Designing a minibinder against Perkinsus dynein light chain

An exposed beta strand poses a double chemical problem. Its backbone offers hydrogen bonds to a partner strand, but that partner must also suit the side chains around it. On dynein light chain from Perkinsus, these include a patch of aromatic and aliphatic residues and a helix bearing both positive and negative charges.

The target sequence is: MAAKDIPTDLKKQMQRSLVKHTDMVGDSGGEVVDLIVGAIDKHSTPDGVNMEAAARLIKDSLDKQYGITWHCVLGKGFSFDISAQNGSLMYCYYQGDIAILVFKC

The starting minibinder, 84 residues long, is: GPALSFTAKDKDGETEEITEDEFREILEDTGYPPKLIERLLELAREGKELVLAIPPNPEKKGKSKFAKFELLRLSAKRSRRSRQ

Predicted starting complex, target first:
Amino acid sequence: MAAKDIPTDLKKQMQRSLVKHTDMVGDSGGEVVDLIVGAIDKHSTPDGVNMEAAARLIKDSLDKQYGITWHCVLGKGFSFDISAQNGSLMYCYYQGDIAILVFKC
Amino acid sequence: GPALSFTAKDKDGETEEITEDEFREILEDTGYPPKLIERLLELAREGKELVLAIPPNPEKKGKSKFAKFELLRLSAKRSRRSRQ
């Protein structure tokens, strides 16, 4: 199979997480996205996502890796208009379905 | 406008129903920007369900009975008593 014939499923997989806004710099943004996606994946089943378990895991993981104190908001199908000031905010989507906002105050 | 339902859960998994004013107080004490709080309320009025993982707030222990909560949920209330 030629490299130029990328399967449709792979293209969908490349769009599983989408950073809508972040003020994080360097490699931190990518590490936080991976952390968020991993936590939601861990608490996902074919029937849906355990939103409370995912939110708690995201917050706890961020606290461990980047210091306290982080907040995590999860929801379906929403958008935020939030100005970031301190390099500690990310707003992204998981699979175009779940919106995730994390920030440190 | 649509009525909202708010619940809060502590570290032991104990869930309480709280009022909108209590929800705002918890988030303000936690440090949420006021614009974010209003956006969350607007989204819930549109029928979205939101889950928030927040830090406990030990500095408010003794000042707010809700300082121990780790999770909040908010959504529009499910039923109307007079659906006519």

All structures and outcomes here are computed predictions, with no experimental confirmation. Each step mutates the best binder so far, called the parent.

Problem: Is P55S predicted to improve on the starting design?

Solution: Yes, it is an improvement. The binder's loop residue Pro55 rests against target Lys59, Thr69 and His71. Serine trades that packing for a hydrogen bond to Lys59, while binder Leu36 loses contact with target Phe80. A small, more flexible residue may suit this polar spot. P55S is carried forward.

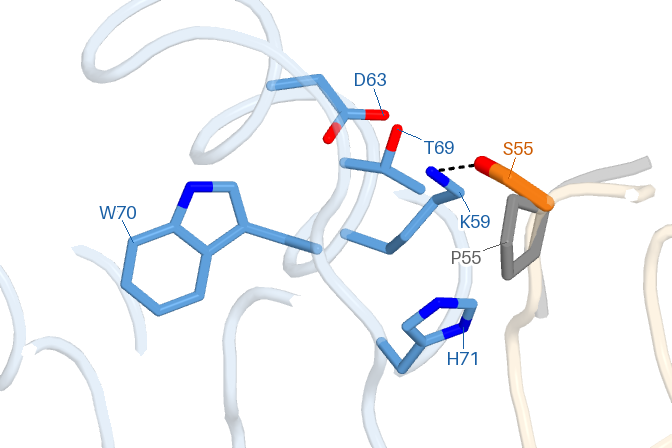
P55S near target Lys59, Thr69 and His71, with the old side chain gray, the new one orange and target residues blue. Each close-up shows one of several predicted models, with close polar atoms joined by dashes; the description keeps to bonds found in a majority of the models.

Problem: What is the verdict on T30R?

Solution: The prediction is neutral. Thr30, in the binder's first helix, lies against target His71, whereas arginine only grazes His71 and Cys105. Binder Tyr32 also loses contact with target Val73. The parent stays.

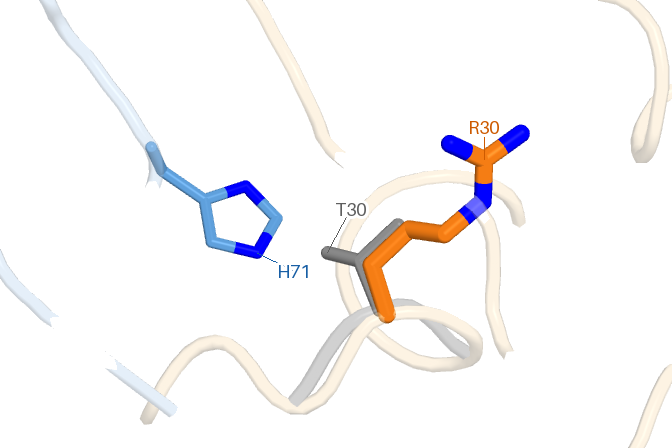
T30R beside target His71.

Problem: Does V51T+A53E leave predicted binding unchanged?

Solution: No, it falls sharply. Val51 and Ala53, on the binder's third strand, form backbone hydrogen bonds with target Leu74 and Cys72. They also pack against the target helix, valine at Met51 and Glu52, alanine at Ala55 and Lys59. Neither replacement holds a consistent contact, and the binder shifts position. Added polarity probably disrupts the strand pairing, though the two effects cannot be separated.

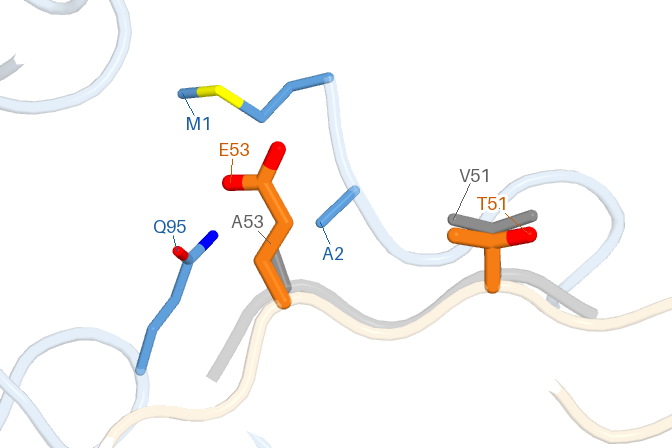
V51T+A53E, with the old binder laid onto the new pose and target Met1, Ala2 and Gln95 drawn.

Problem: Is T30L+E49W expected to beat the parent?

Solution: No, it is a large step backward. In the parent, Thr30 touches target His71, and loop residue Glu49 skims target Leu74, Gly75 and Lys76. With both made larger and more hydrophobic, the binder cannot be placed reliably, so there are no new contacts to explain the loss.

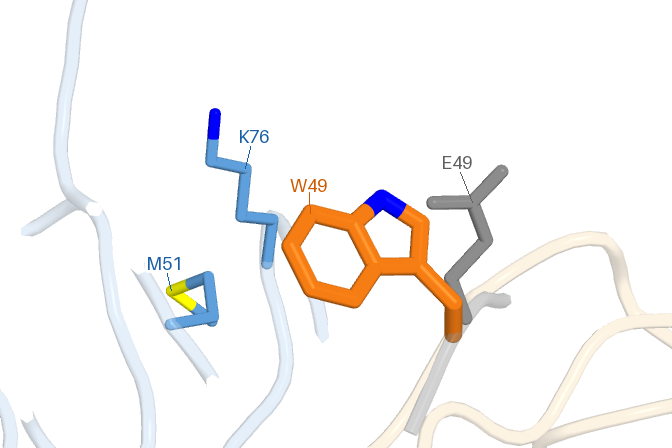
E49W laid onto the parent's pose, near target Met51 and Lys76.

Problem: How does R39K+A53V fare?

Solution: It is predicted to be detrimental. Binder Arg39 only brushes target Asp81, and lysine is similarly peripheral. Valine at binder position 53 keeps alanine's contacts, including the backbone bond to target Cys72, and adds target Arg56. Its branched side chain may crowd the helix, although the lysine could also contribute.

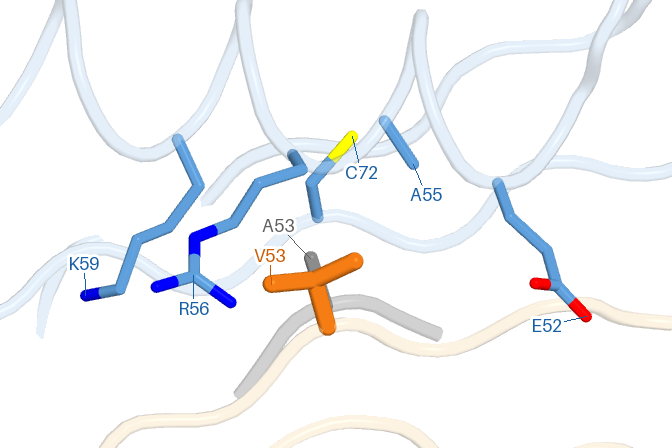
A53V among target Ala55, Arg56, Lys59 and Cys72.

Problem: Is modelled binding the same after L40V+L50K?

Solution: No, it drops steeply. The parent's Leu40 touches target Phe80, and its Leu50 touches target Phe78 and Phe80. The variant has no dependable bound arrangement. Shortening one leucine and replacing the other with a charge plausibly spoils the match to these aromatic rings, but neither change is isolated.

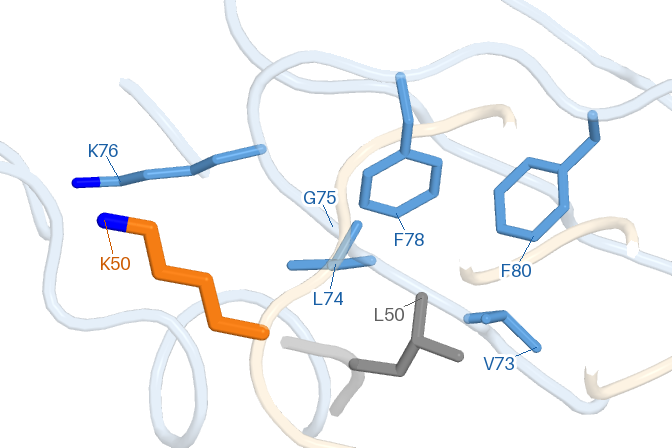
L50K laid onto the parent's pose, near target Val73, Phe78 and Phe80.

Problem: Does the prediction favor Y32W+P33N over the parent?

Solution: Yes, the design improves. Tryptophan in this binder loop meets the same target residues as tyrosine: His71, Val73 and Phe103. Asparagine loosens proline's contact with target Gln85, and binder Lys48 leaves target Phe78. The larger ring may cover the patch better, or the loop may settle more easily without proline. Both mutations join P55S in the parent.

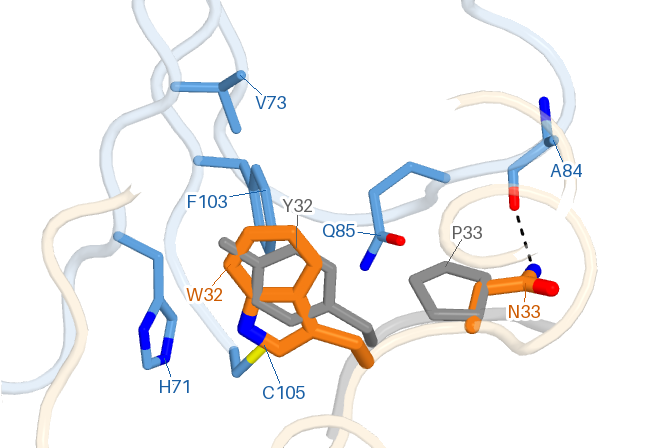
Y32W+P33N with target His71, Val73, Gln85 and Phe103.

Problem: What is the verdict on L43A?

Solution: It is computed to be neutral. Leu43, in the binder's second helix, lies against target Phe78 and Phe80, while alanine scarcely reaches Phe78. That packing appears dispensable, but removing it gains nothing, so leucine stays.

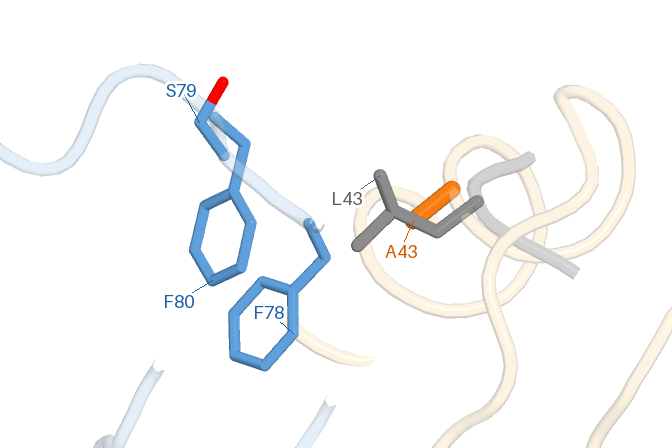
L43A beside target Phe78, Ser79 and Phe80.

Problem: Does L52Y leave expected binding where it is?

Solution: No, it goes far down. Binder Leu52 sits in the middle of the pairing strand, against target Val73. With tyrosine, no trustworthy pose emerges. The space may be too tight for the ring or too nonpolar for its hydroxyl.

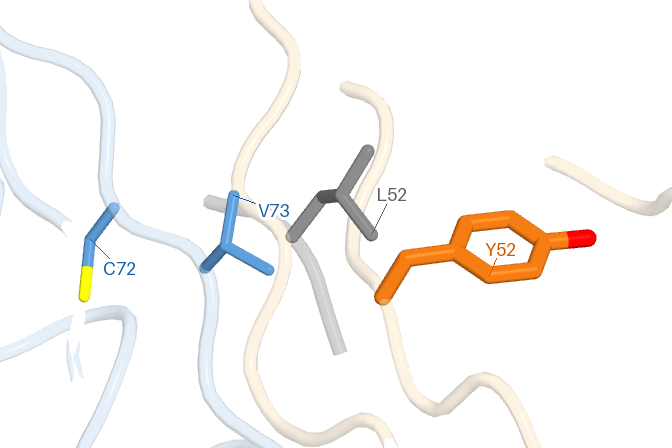
L52Y laid onto the parent's pose, beside target Cys72 and Val73.

Problem: Is N33S+L40W a predicted improvement?

Solution: No, it is much worse. Serine loses the binder loop's faint contact with target Gln85. Binder Leu40 only grazes target Val73 and Phe80 in this parent, whereas tryptophan presses against both, plus Phe78 and Leu101. Binder Leu36 loses its own contact with Leu101. The big ring may be crowding the interface, though serine's share is unknown.

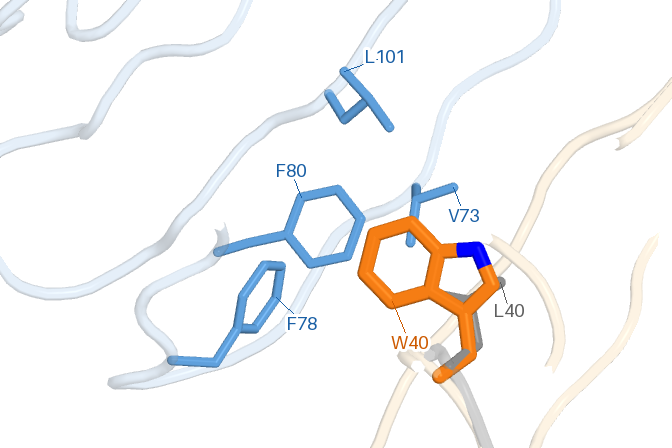
L40W among target Val73, Phe78, Phe80 and Leu101.

Problem: How does L36V+L71F come out?

Solution: It is modelled as detrimental. Leu36, on the binder's second helix, reaches target Phe80, Leu101 and Phe103; valine keeps only Phe80 and picks up Ile82. On the binder's fourth strand, phenylalanine retains Leu71's contact with target Glu52 and adds target Arg56. Other contacts appear elsewhere, and the pattern does not reveal which mutation is responsible.

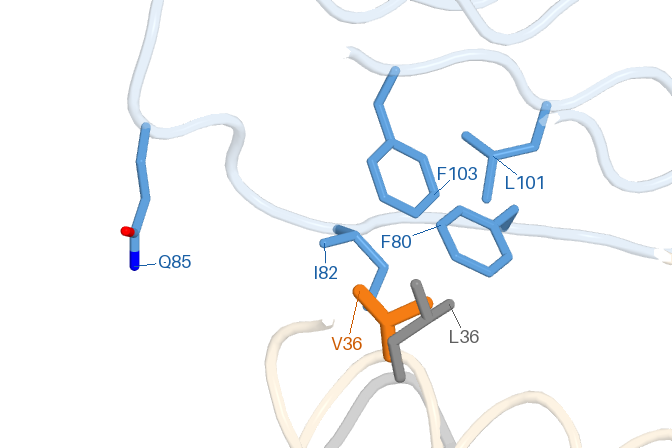
L36V with target Phe80, Ile82, Leu101 and Phe103.

Problem: Does S55G leave predicted binding unchanged?

Solution: Yes, essentially. Binder Ser55's hydrogen bond to target Lys59 disappears, but the glycine backbone bonds to target His71, and binder Pro56 gains a backbone bond to target Thr69. These may compensate, or smallness may matter more than the hydroxyl. Serine stays.

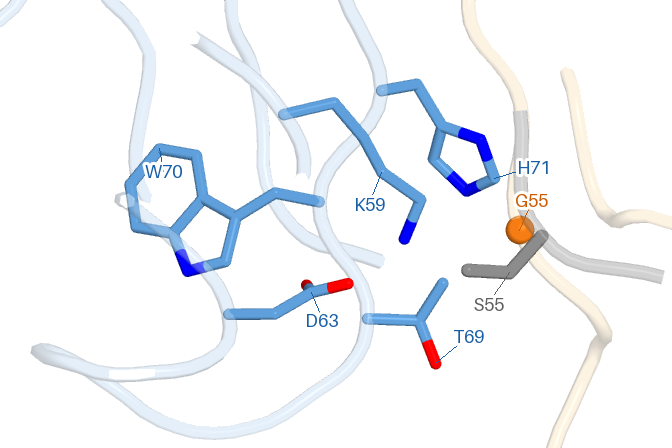
S55G near target Lys59, Thr69 and His71.

Problem: Is L36N expected to outperform the parent?

Solution: No, they are roughly equal. Asparagine gives up leucine's contacts with target Phe80, Leu101 and Phe103, instead touching Ile82 and hydrogen bonding to the backbone of Ser83. Binder Thr30 and Ile54 also gain contact with target His71. The new interactions seem to offset the lost ones, and the parent is kept.

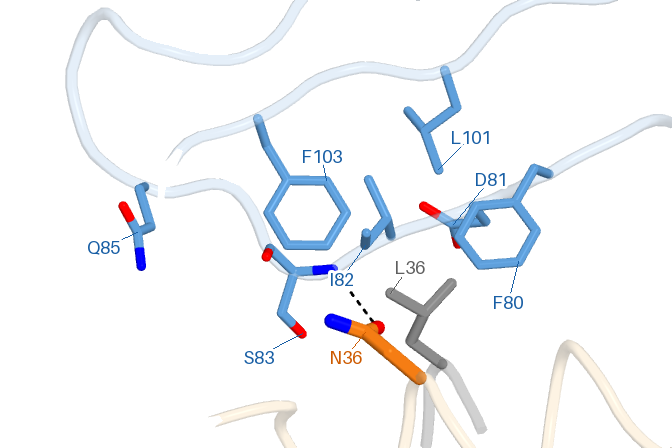
L36N with target Phe80, Ile82, Ser83, Leu101 and Phe103.

Problem: What is the verdict on R39V?

Solution: The predicted effect is neutral. In this parent, helix residue Arg39 hydrogen bonds to the backbone of target Ser79 and leans on Phe80. Valine keeps just the Phe80 contact, suggesting that neither the charge nor the bond is essential. Arginine remains.

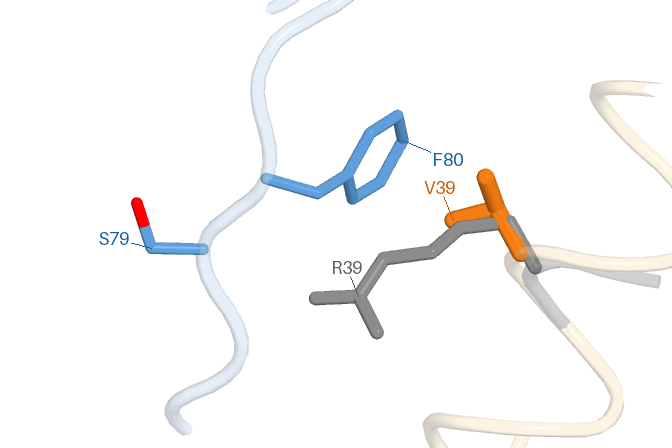
R39V beside target Ser79 and Phe80.

Problem: Does computed binding hold steady with S55F?

Solution: No, it falls a long way. Phenylalanine replaces serine's hydrogen bond to target Lys59 with packing against Lys59, Ile68 and Thr69, plus a backbone bond to His71. Binder Arg73 loses its packing against target Glu52. Since serine beats proline and glycine matches serine, this loop position appears to prefer a small residue.

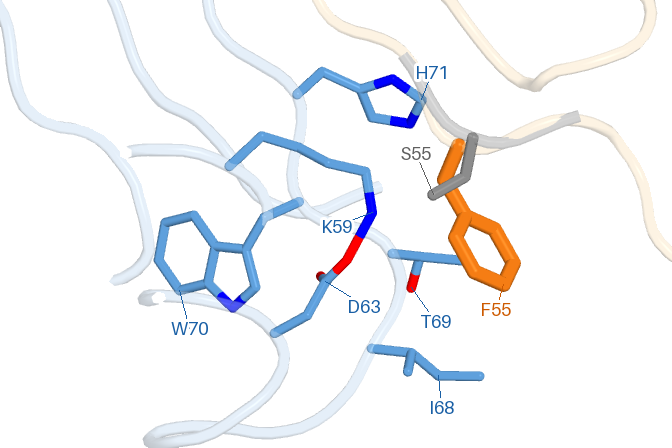
S55F among target Lys59, Ile68, Thr69 and His71.

Problem: Is L40Y predicted to improve on the parent?

Solution: No, it is a major setback. Tyrosine turns leucine's light touch on target Val73 and Phe80 into full contact and also reaches Leu101, while binder Arg73 stops packing against target Glu52. As with tryptophan here, more contact accompanies a poorer result, perhaps because a large ring strains the fit elsewhere.

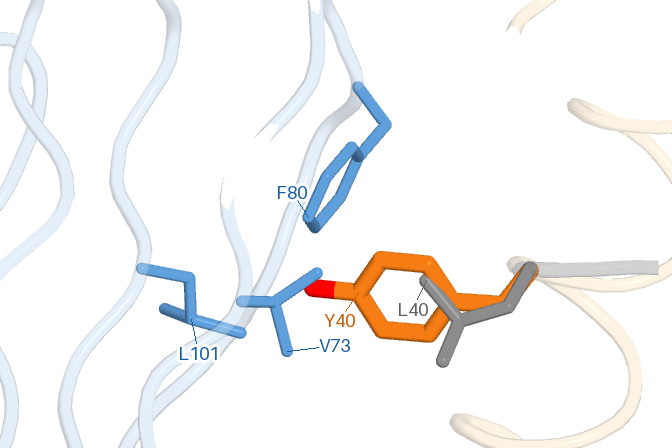
L40Y with target Val73, Phe80 and Leu101.

Problem: How does R73F fare?

Solution: It is strongly detrimental in the prediction. Arg73, on the binder's fourth strand, lies against target Glu52 and forms a salt bridge with it. Phenylalanine touches target Glu52 and Arg56 but cannot pair with the negative charge, which probably explains the loss.

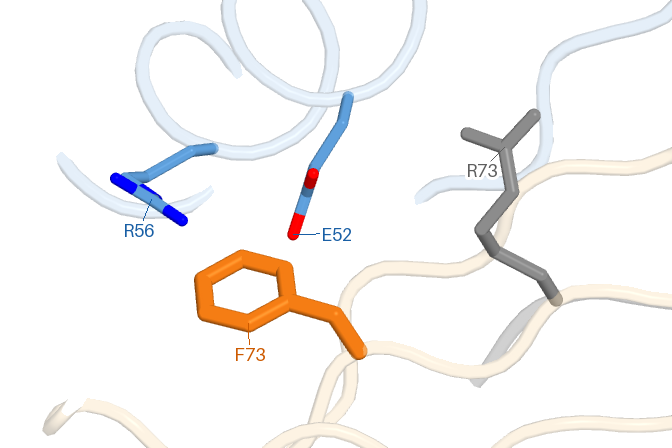
R73F near target Glu52 and Arg56, with the old binder laid onto the new pose.

Problem: Does R73W leave modelled binding unchanged?

Solution: No, it drops sharply. Tryptophan packs against target Glu52 and Arg56 and hydrogen bonds to the Glu52 backbone, but the salt bridge is gone, as is binder Leu71's contact with that glutamate. Both aromatic replacements point to the value of arginine's charge.

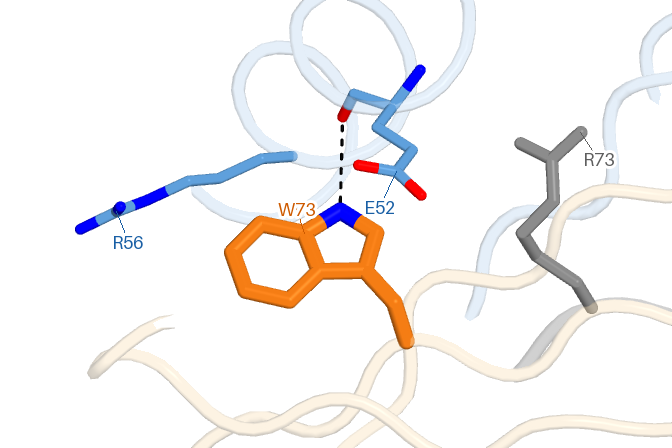
R73W near target Glu52 and Arg56, with the old binder laid onto the new pose.

The best design overall is Y32W+P33N+P55S, which is predicted to be far better than the start and has a confidently modelled interface.

Its sequence is: GPALSFTAKDKDGETEEITEDEFREILEDTGWNPKLIERLLELAREGKELVLAISPNPEKKGKSKFAKFELLRLSAKRSRRSRQ

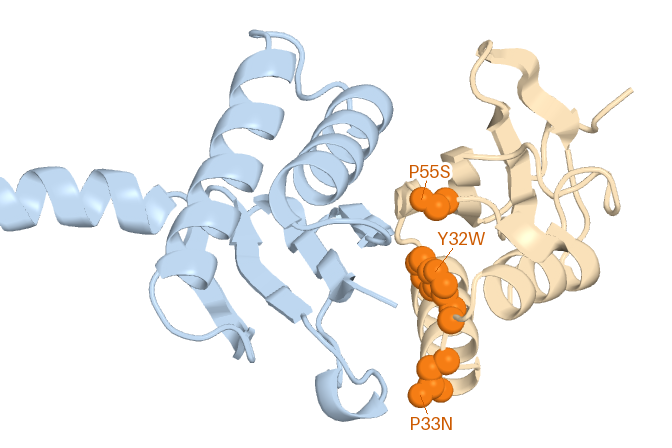
The final complex, with the target pale blue, the binder pale orange and side chains that differ from the start as orange spheres.

The predictions favor a binder built around a strand that pairs with target Cys72 and Leu74. Binder Val51, Leu52 and Ala53 supply modest nonpolar side chains there, with Leu50 against target Phe78. Variants that add polarity or bulk to this stretch all fare worse, although only L52Y is tested alone.

Around that strand, the favored binder has a positive Arg73 for target Glu52, which binder Lys9 also pairs with, and a small serine or glycine at position 55. Its Trp32, introduced together with Asn33, covers target His71, Val73 and Phe103. Binder positions 36, 39 and 43 are more forgiving, accepting asparagine, valine and alanine respectively, one at a time.

The predictions argue against large aromatic rings at binder positions 40, 52, 55 and 73, even where they add contacts. At this site, matching size and charge appears to count for more than touching more of the target.